Student: The target is a WYL domain-containing protein from a marine sediment metagenome.
Target sequence: MKLYNIASSLILEVASRNDIMDGMHQRRIMELYYDDDEDPGGKGRRWIQMYCYGISKAGNDVVRVYQVGGDTKTIQPGWKLFRVDRMNNLRKLSGTFDESKPLFNPNGDKDMINIHYITQFDN
Starting binder, the first current lead: MKTLKELVEELLEKHPEFRERLKESVKMSQEDAYEVRKEMAEEVAEDEDEIPVVLMAFFYHADNLSRYYDAYNQ

Predicted starting complex, target first:
Amino acid sequence: MKLYNIASSLILEVASRNDIMDGMHQRRIMELYYDDDEDPGGKGRRWIQMYCYGISKAGNDVVRVYQVGGDTKTIQPGWKLFRVDRMNNLRKLSGTFDESKPLFNPNGDKDMINIHYITQFDN
Amino acid sequence: MKTLKELVEELLEKHPEFRERLKESVKMSQEDAYEVRKEMAEEVAEDEDEIPVVLMAFFYHADNLSRYYDAYNQ
């Protein structure tokens, strides 16, 4: 186990707007630790593709993601809506995606009142 | 850096036996398919950071198999 990965998992740093925007602009495969305190077993590493970044109806900064895997007992693969304040240690992995998943909405997200950015794909 | 499409094409060229394993995984439950595809990713990944990327590449391929079969058989 690499020391860097151990240190990252022990020190939780909430994702910044810049981390999110950088990953979304590059369409990078991402890893993060999600601190879901509403569902036991929902805390852990998640491996995701980020699709829409904005503000939820409740006023939280959120990201619509497609989660392929992780160290949690959450349903996977599948679409999730992550609160930014629960996204920790967001980092880029060594791959990109160039095609959207089915049910991606390129015009917005029904659970967001404001859109900061929507991942762009070549048409 | 590689897209998921490029990565899976390379992996399937190097490991032709994965083609059939991925086809069979399309027939499984979501939970069983995930475990099979993760096992395949663990077999070829050279380090821990590669596992999620390879896993996503296998999911990309499996999704295309599902869509291709539906289109072809209609």
């Amino acid at each position: 186990m690499k020391l860097y990965n151990i240190a990252s998992s022990l020190i939780l740093e909430v994702a910044s707007r810049n981390d999110i925007m950088d990953g979304m602009h590059q369409r990078r495969i991402m890893e993060l630790y999600y601190d879901d305190d509403e569902d036991p077993g929902g805390k852990g590493r998640r491996w995701i593709q980020m699709y829409c970044y904005g503000i939820s109806k409740a006023g939280n900064d959120v990201v619509r993601v497609y989660q392929v895997g992780g160290d949690t007992k959450t349903i996977q693969p599948g679409w999730k809506l992550f609160r930014v304040d629960r996204m920790n240690n967001l980092r880029k992995l060594s791959g990109t995606f160039d095609e959207s998943k089915p049910l991606f909405n390129p015009n917005g997200d029904k659970d967001m009142i404001n859109i900061h950015y929507i991942t762009q794909f070549d048409n | 850096m590689k897209t998921l499409k490029e990565l899976v094409e390379e992996l399937l060229e190097k490991h032709p036996e994965f083609r059939e394993r991925l086809k069979e995984s399309v027939k499984m439950s979501q939970e069983d398919a995930y475990e099979v595809r993760k096992e395949m990713a663990e077999e070829v990944a050279e380090d821990e950071d590669e596992i999620p990327v390879v896993l996503m590449a296998f999911f990309y391929h499996a999704d295309n198999l599902s869509r291709y079969y539906d289109a072809y058989n209609q």
No affinity measurement backs any verdict here; structures and outcomes alike are computed predictions. What does E48Y, in the binder's helix 4, do to this lead?

Tutor: Predicted affinity falls sharply, so the lead stays as it is. E48 forms a salt bridge with the target's R45, while Y48 finds no steady partner. The whole pose shifts: the binder's D49 loses its salt bridge to the target's R91 and M56 loses I48, although E50 gains contacts with L93 and S94. A bulky ring may simply not suit this spot.

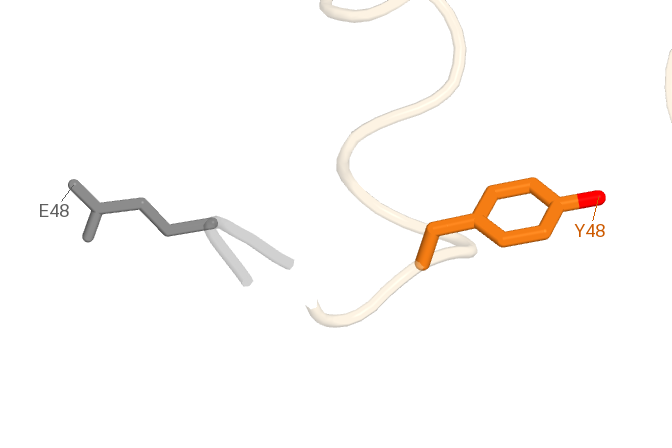
Close-up of E48Y, old side chain gray and new one orange, with the old binder laid onto the new pose; the target, blue elsewhere, has no residue close enough to be drawn. Each close-up shows one of several predicted models, with close polar atoms joined by dashes; the discussion ignores those that don't recur across predictions.

Student: Next design: L55M, also in helix 4. One nonpolar side chain replaces another. How does it fare?

Tutor: It comes out far behind the current lead in the prediction, and L55 stays. Leucine packs against the target's W47 and V68; methionine holds neither steadily. Nearby, the binder's V53 also loses S94. Since both side chains are nonpolar, the difference may lie in shape: methionine is longer and unbranched.

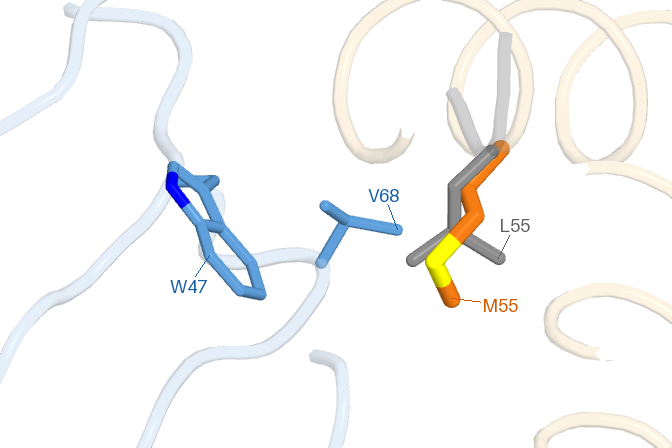
Close-up of L55M, with the target's W47 and V68.

Student: What about T3W, in the loop at the start of the binder?

Tutor: This change is expected to hurt badly, so T3 is kept. In the lead, T3 rests against the target's D98. With tryptophan there, the model no longer settles on a reliable placement for the residue. The likely problem is size: a small side chain gives way to a very large one.

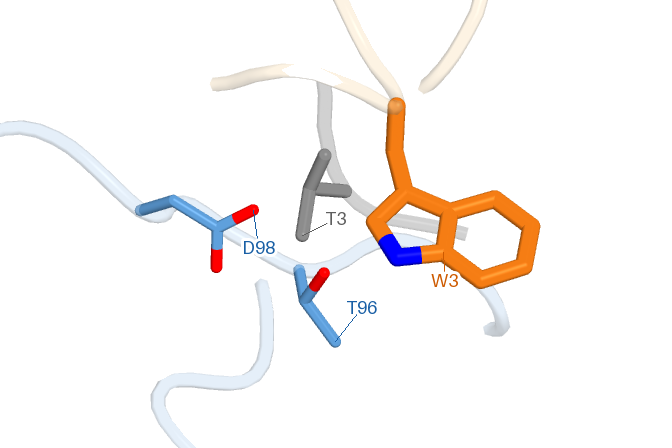
Close-up of T3W, with the target's T96 and D98.

Student: And Y60W, in helix 4, where one aromatic residue replaces another?

Tutor: It is predicted to bind worse than the lead, a plain loss though not among the largest, and Y60 remains. Y60 packs against the target's E99 and hydrogen-bonds to it. W60 only grazes E99, and that bond is gone. Keeping an aromatic ring is apparently not enough when the tyrosine hydroxyl goes. The binder's Q30 also loses its hydrogen bond to the backbone of the target's P77.

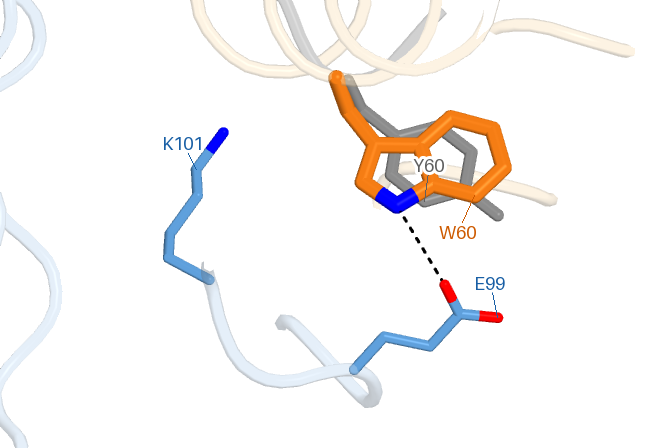
Close-up of Y60W, with the target's E99 and K101.

Student: The next design makes two changes to the current lead: L4I in helix 1 plus E48R in helix 4. What happens?

Tutor: Predicted affinity drops by a large margin, and neither change is carried forward. I4 still touches the target's F97 but loses I29 and the backbone-to-backbone hydrogen bond with T96. R48 sits near the target's R45, so an attraction becomes a probable repulsion. The pose shifts too, bringing the binder's D49 close to the target's E31, another pair of like charges. The two changes came together, so the loss can't be divided between them.

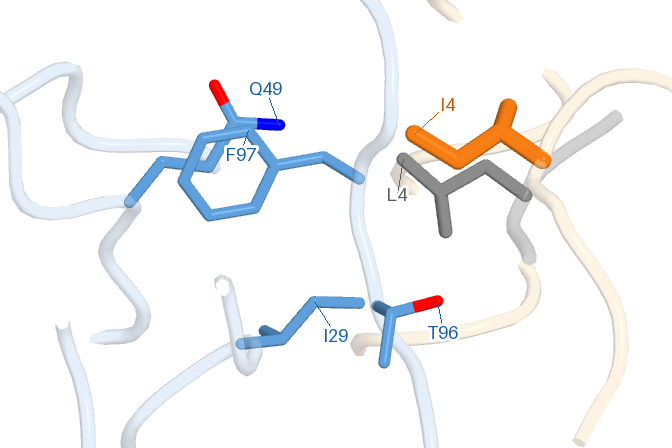
Close-up of L4I, with the target's I29, Q49, T96 and F97.

Student: Another pair: Q30D in helix 3 plus M56I in helix 4. Does that design do any better than the lead?

Tutor: No, it is predicted to bind far worse, so Q30 and M56 both stay. Q30 packs on the target's Q76 and P77, and its side chain hydrogen-bonds to the backbone of P77. M56 covers I29, W47, I48 and V68. Neither replacement gets a dependable placement. Aspartate is shorter than glutamine and charged, and isoleucine is branched where methionine is not, but nothing here shows which change does the damage.

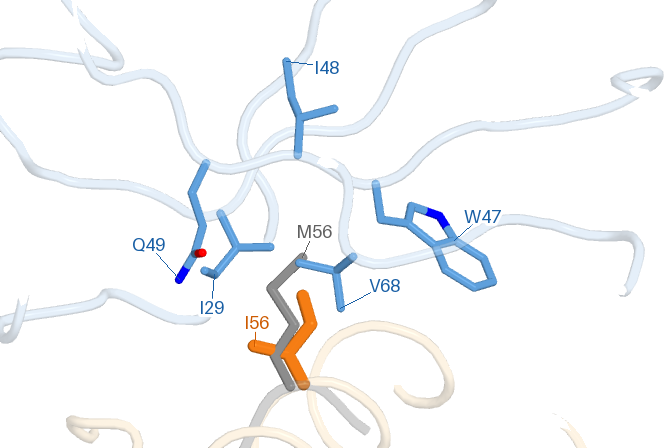
Close-up of M56I, with the target's I29, W47, I48, Q49 and V68.

Student: Back to helix 4, with E48K alone. That reverses the charge, doesn't it?

Tutor: It does, yet predicted affinity holds about level. With no gain, the lead keeps E48. K48 has no steady contact, so the salt bridge to the target's R45 disappears, as it did with E48Y. Losing that one bridge therefore can't account for E48Y's large drop. Lysine's flexible chain may be able to turn away from R45 without disturbing the pose.

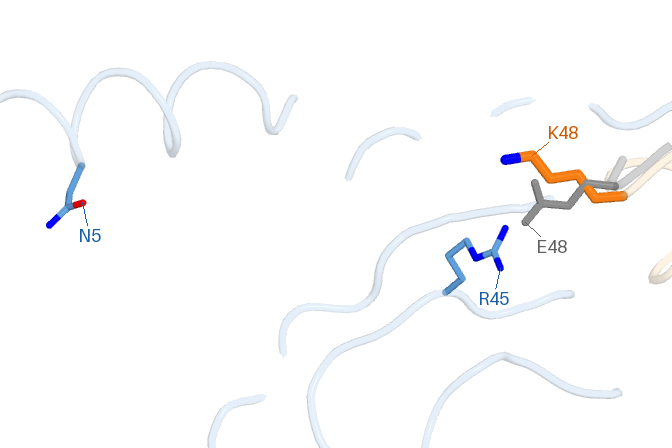
Close-up of E48K, with the target's N5 and R45.

Student: K2L, in the opening loop: how does swapping a charged side chain for a nonpolar one turn out?

Tutor: It falls far behind the lead in the prediction, and K2 is retained. K2 hydrogen-bonds to the target's T96 through its own backbone, not its side chain. With L2 the residue can't be placed reliably. Leucine has a backbone too, so the contacts alone don't explain why the side chain matters so much.

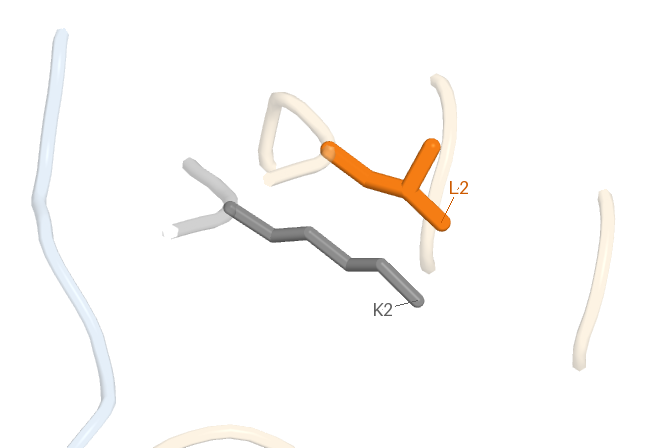
Close-up of K2L; no target residue is close enough to be drawn.

Student: What does F59Y do, in helix 4?

Tutor: Predicted affinity rises, so F59Y joins the current lead. Y59 keeps the packing that F59 had on the target's V68 and P77. Elsewhere, the binder's Q30 loses its contacts with P77, so the contact list doesn't explain the gain. The change adds a hydroxyl while keeping the ring, and that extra polarity may suit the site.

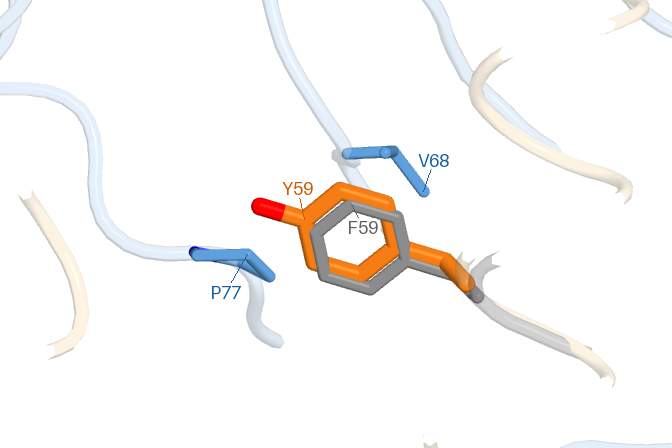
Close-up of F59Y, with the target's V68 and P77.

Student: On that lead, what about D49F, also in helix 4?

Tutor: Predicted affinity decreases greatly, and D49 stays. Its salt bridge with the target's R91 is the contact at stake. Phenylalanine carries no charge to answer that arginine, which probably explains much of the loss. The model gives F49 no trustworthy position.

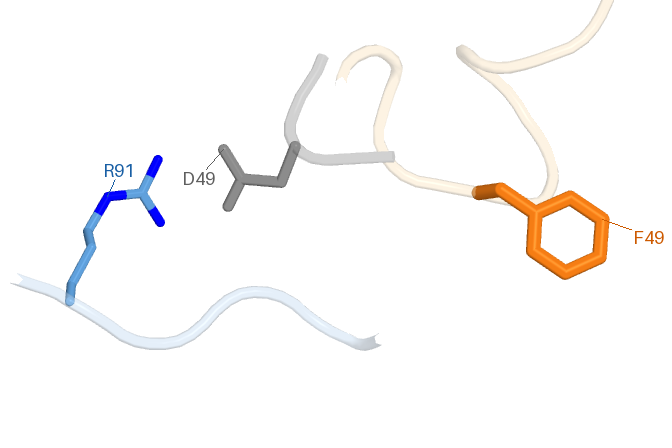
Close-up of D49F, with the variant laid onto the earlier design's pose and the target's R91 shown.

Student: M56F, then, in the middle of helix 4?

Tutor: It is expected to hurt, and by a lot, so the lead keeps M56. Oddly, F56 retains every contact M56 makes, with the target's I29, W47, I48 and V68, and adds Q49. The contacts give no reason for the drop. A fuller contact list doesn't guarantee a better prediction.

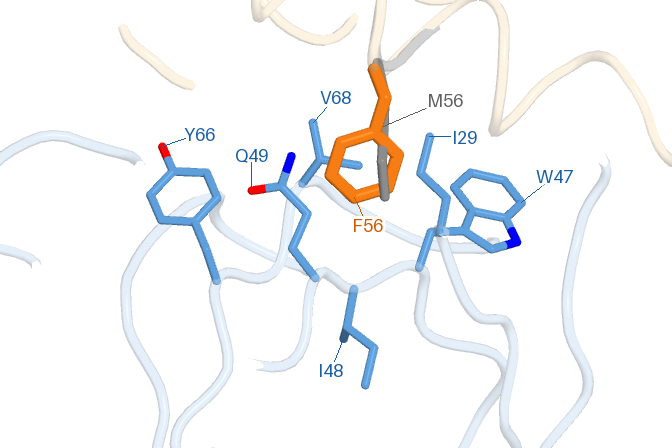
Close-up of M56F, with the target's I29, W47, I48, Q49, Y66 and V68.

Student: Position 59 again: Y59E puts a negative charge there. What follows?

Tutor: The design is predicted to bind much worse, and Y59 is kept. E59 still touches the target's V68 but loses P77, and the binder's V53 lets go of S94. A charged side chain is probably a poor match for a nonpolar patch where an aromatic ring can pack.

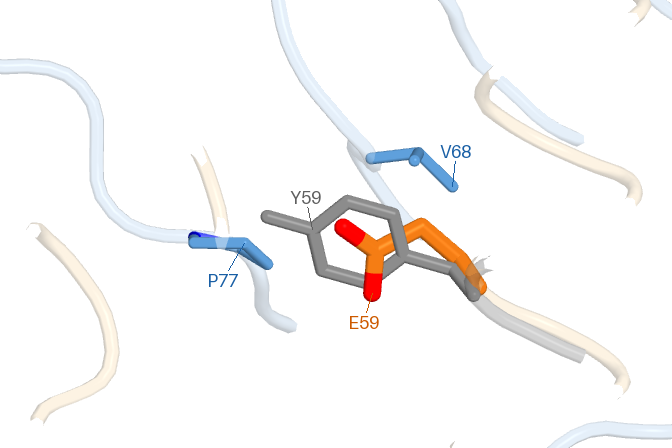
Close-up of Y59E, with the target's V68 and P77.

Student: Now T3Q in the opening loop plus L55I in helix 4. Where does this pair land?

Tutor: Far behind the lead, in the prediction, so neither change is adopted. T3's contact with the target's D98 and L55's packing on W47 and V68 are both in doubt, because neither new residue is placed with any certainty. Glutamine, like the tryptophan tried earlier, is larger than threonine. Isoleucine is nonpolar like leucine but branches differently. The two effects can't be separated.

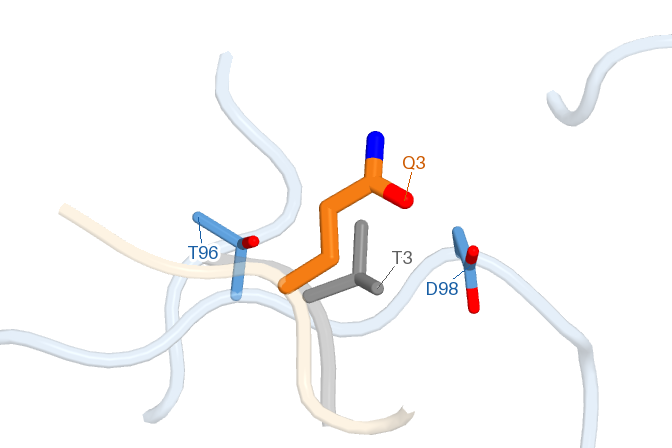
Close-up of T3Q, with the target's T96 and D98.

Student: And M1T plus K2H, both at the very start of the chain?

Tutor: Predicted affinity falls steeply, and the lead retains M1 and K2. M1 packs on the target's R28, S94, G95 and T96, and K2 pairs backbone to backbone with T96. Neither T1 nor H2 has a reliable position. Threonine is smaller and offers less nonpolar surface than methionine, which may weaken the packing, but the share owed to each change is unknown.

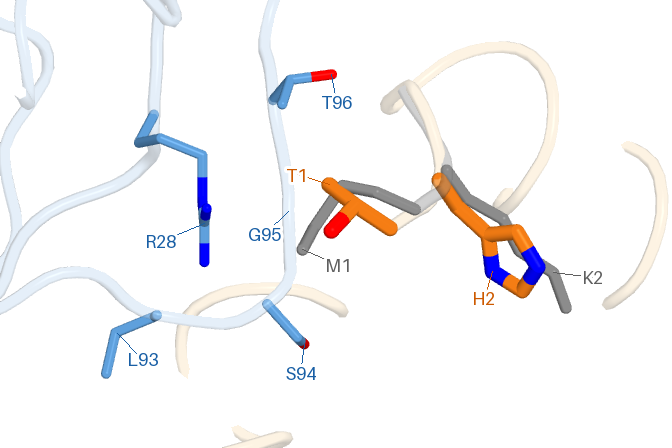
Close-up of M1T and K2H, with the target's R28, L93, S94, G95 and T96.

Student: The next design combines M56F with R67K, the second lying in a loop after helix 4. What is predicted?

Tutor: This one comes out ahead, and both changes enter the current lead beside F59Y. F56 again covers I29, W47, I48, Q49 and V68 on the target. K67 keeps the positive charge and only skims E99 and P102. The binder's K38 gains W47 and V53 gains I29, though V53 loses L93 and S94, and M1 loses T96. M56F alone did badly, so the benefit belongs to the pair. Why R67K should reverse the result isn't clear from the contacts.

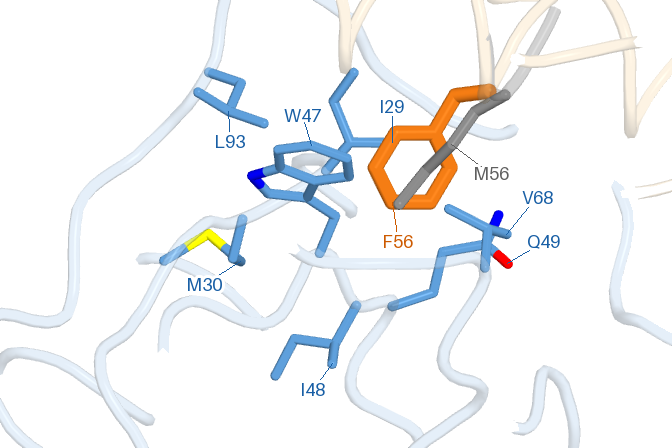
Close-up of M56F, with the target's I29, M30, W47, I48, Q49, V68 and L93.

Student: Two lysines come next: Q30K in helix 3 plus N64K near the end of helix 4. Do they help?

Tutor: Yes, the pair is predicted to bind better, and the lead takes on both. K30 gives up Q30's hydrogen bond to the P77 backbone and merely brushes P77. K64 forms a salt bridge with the target's E99, which N64 hardly met. The binder's D63 also gains P102, V53 gains S94 and L55 gains V68. The new opposite-charge pairing is a plausible source of the gain, but the changes weren't tested apart.

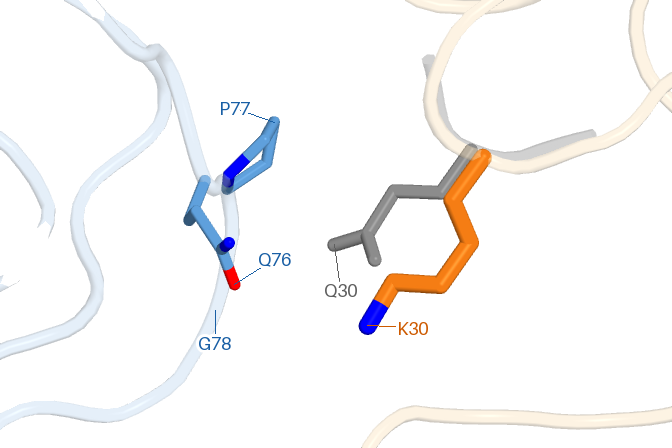
Close-up of Q30K, with the target's Q76, P77 and G78.

Student: E48K returns, this time with L55Q, both in helix 4. What is the result?

Tutor: Predicted affinity declines heavily, so E48 and L55 remain. The salt bridge to the target's R45 and the packing on W47 and V68 are no longer dependably modelled. E48K made little difference alone on the starting design, which points suspicion at L55Q: a polar side chain replacing a nonpolar one. The background has changed since then, so that remains an inference.

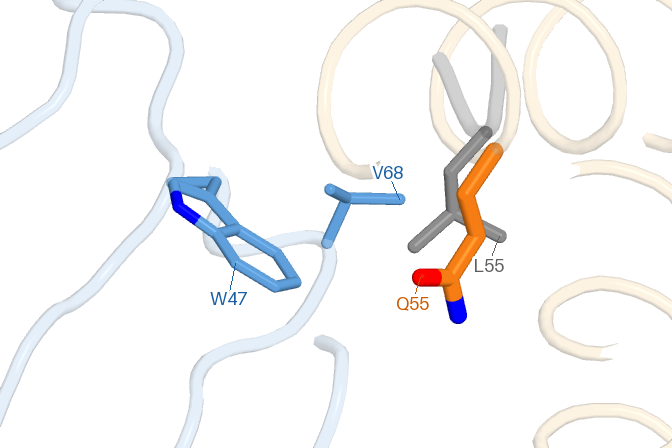
Close-up of L55Q, with the variant laid onto the earlier design's pose and the target's W47 and V68 shown.

Student: And K2L plus Y72F, the latter in the binder's closing loop?

Tutor: It is predicted to bind far worse than the lead, and neither change is kept. Y72 packs on the target's R64, W79, F104, N105 and D109, and hydrogen-bonds to D109. Phenylalanine lacks the hydroxyl, so that bond would be at risk, but neither new residue is placed reliably. K2L was already very costly alone, so Y72F can't be judged from this design.

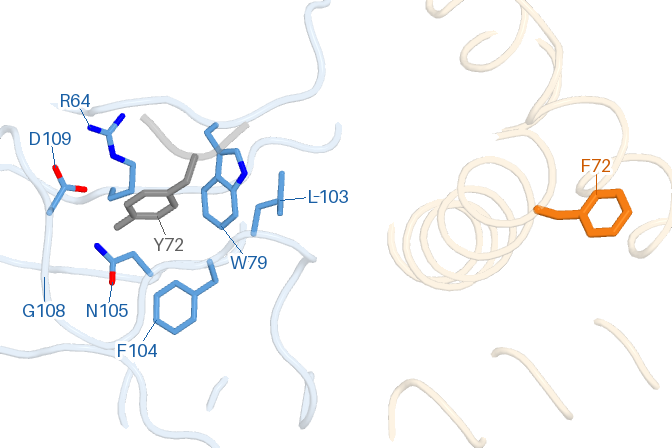
Close-up of Y72F, with the variant laid onto the earlier design's pose and the target's R64, W79, L103, F104, N105, G108 and D109 shown.

Student: Which design finishes as the overall best, and what does this target want from a binder?

Tutor: The best is the lead carrying Q30K, M56F, F59Y, N64K and R67K, with predicted affinity far above the start.
Final binder: MKTLKELVEELLEKHPEFRERLKESVKMSKEDAYEVRKEMAEEVAEDEDEIPVVLFAFYYHADKLSKYYDAYNQ

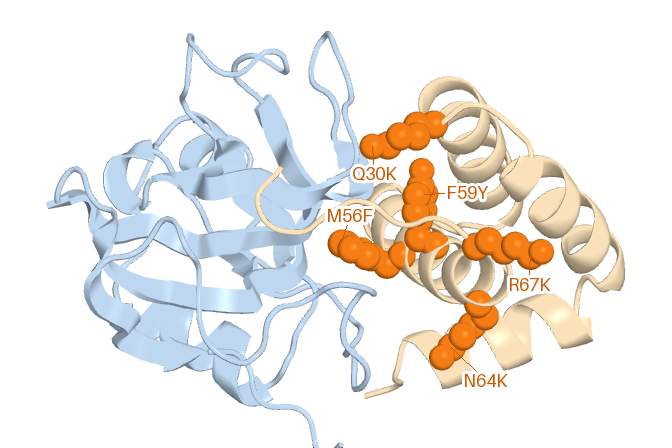
The whole final complex, target pale blue and binder pale orange, with the side chains that differ from the start as orange spheres.

The predictions favor a nonpolar core on helix 4, facing the target's I29, W47, I48 and V68. Position 55 wants leucine: methionine fails alone, while isoleucine and glutamine fail in pairs. Position 56 accepts phenylalanine alongside K67, but not without it. Position 59 favors tyrosine over phenylalanine, and glutamate is a poor choice.

Around that core, charge and polarity should match the target. Keep D49 for R91 and Y60 for E99. K64 offers E99 a salt bridge, though its benefit is known only together with Q30K. At 48, glutamate can pair with R45 and lysine is tolerated on the starting design, but tyrosine is best avoided; arginine is doubtful, having been tried only with L4I.

At the start of the chain, keep K2, whose backbone bonds to T96, and a small residue at 3, beside D98. M1 and L4 also make contacts worth preserving, although their replacements were tested only in pairs. So was Y72F, which leaves the value of Y72's hydroxyl open.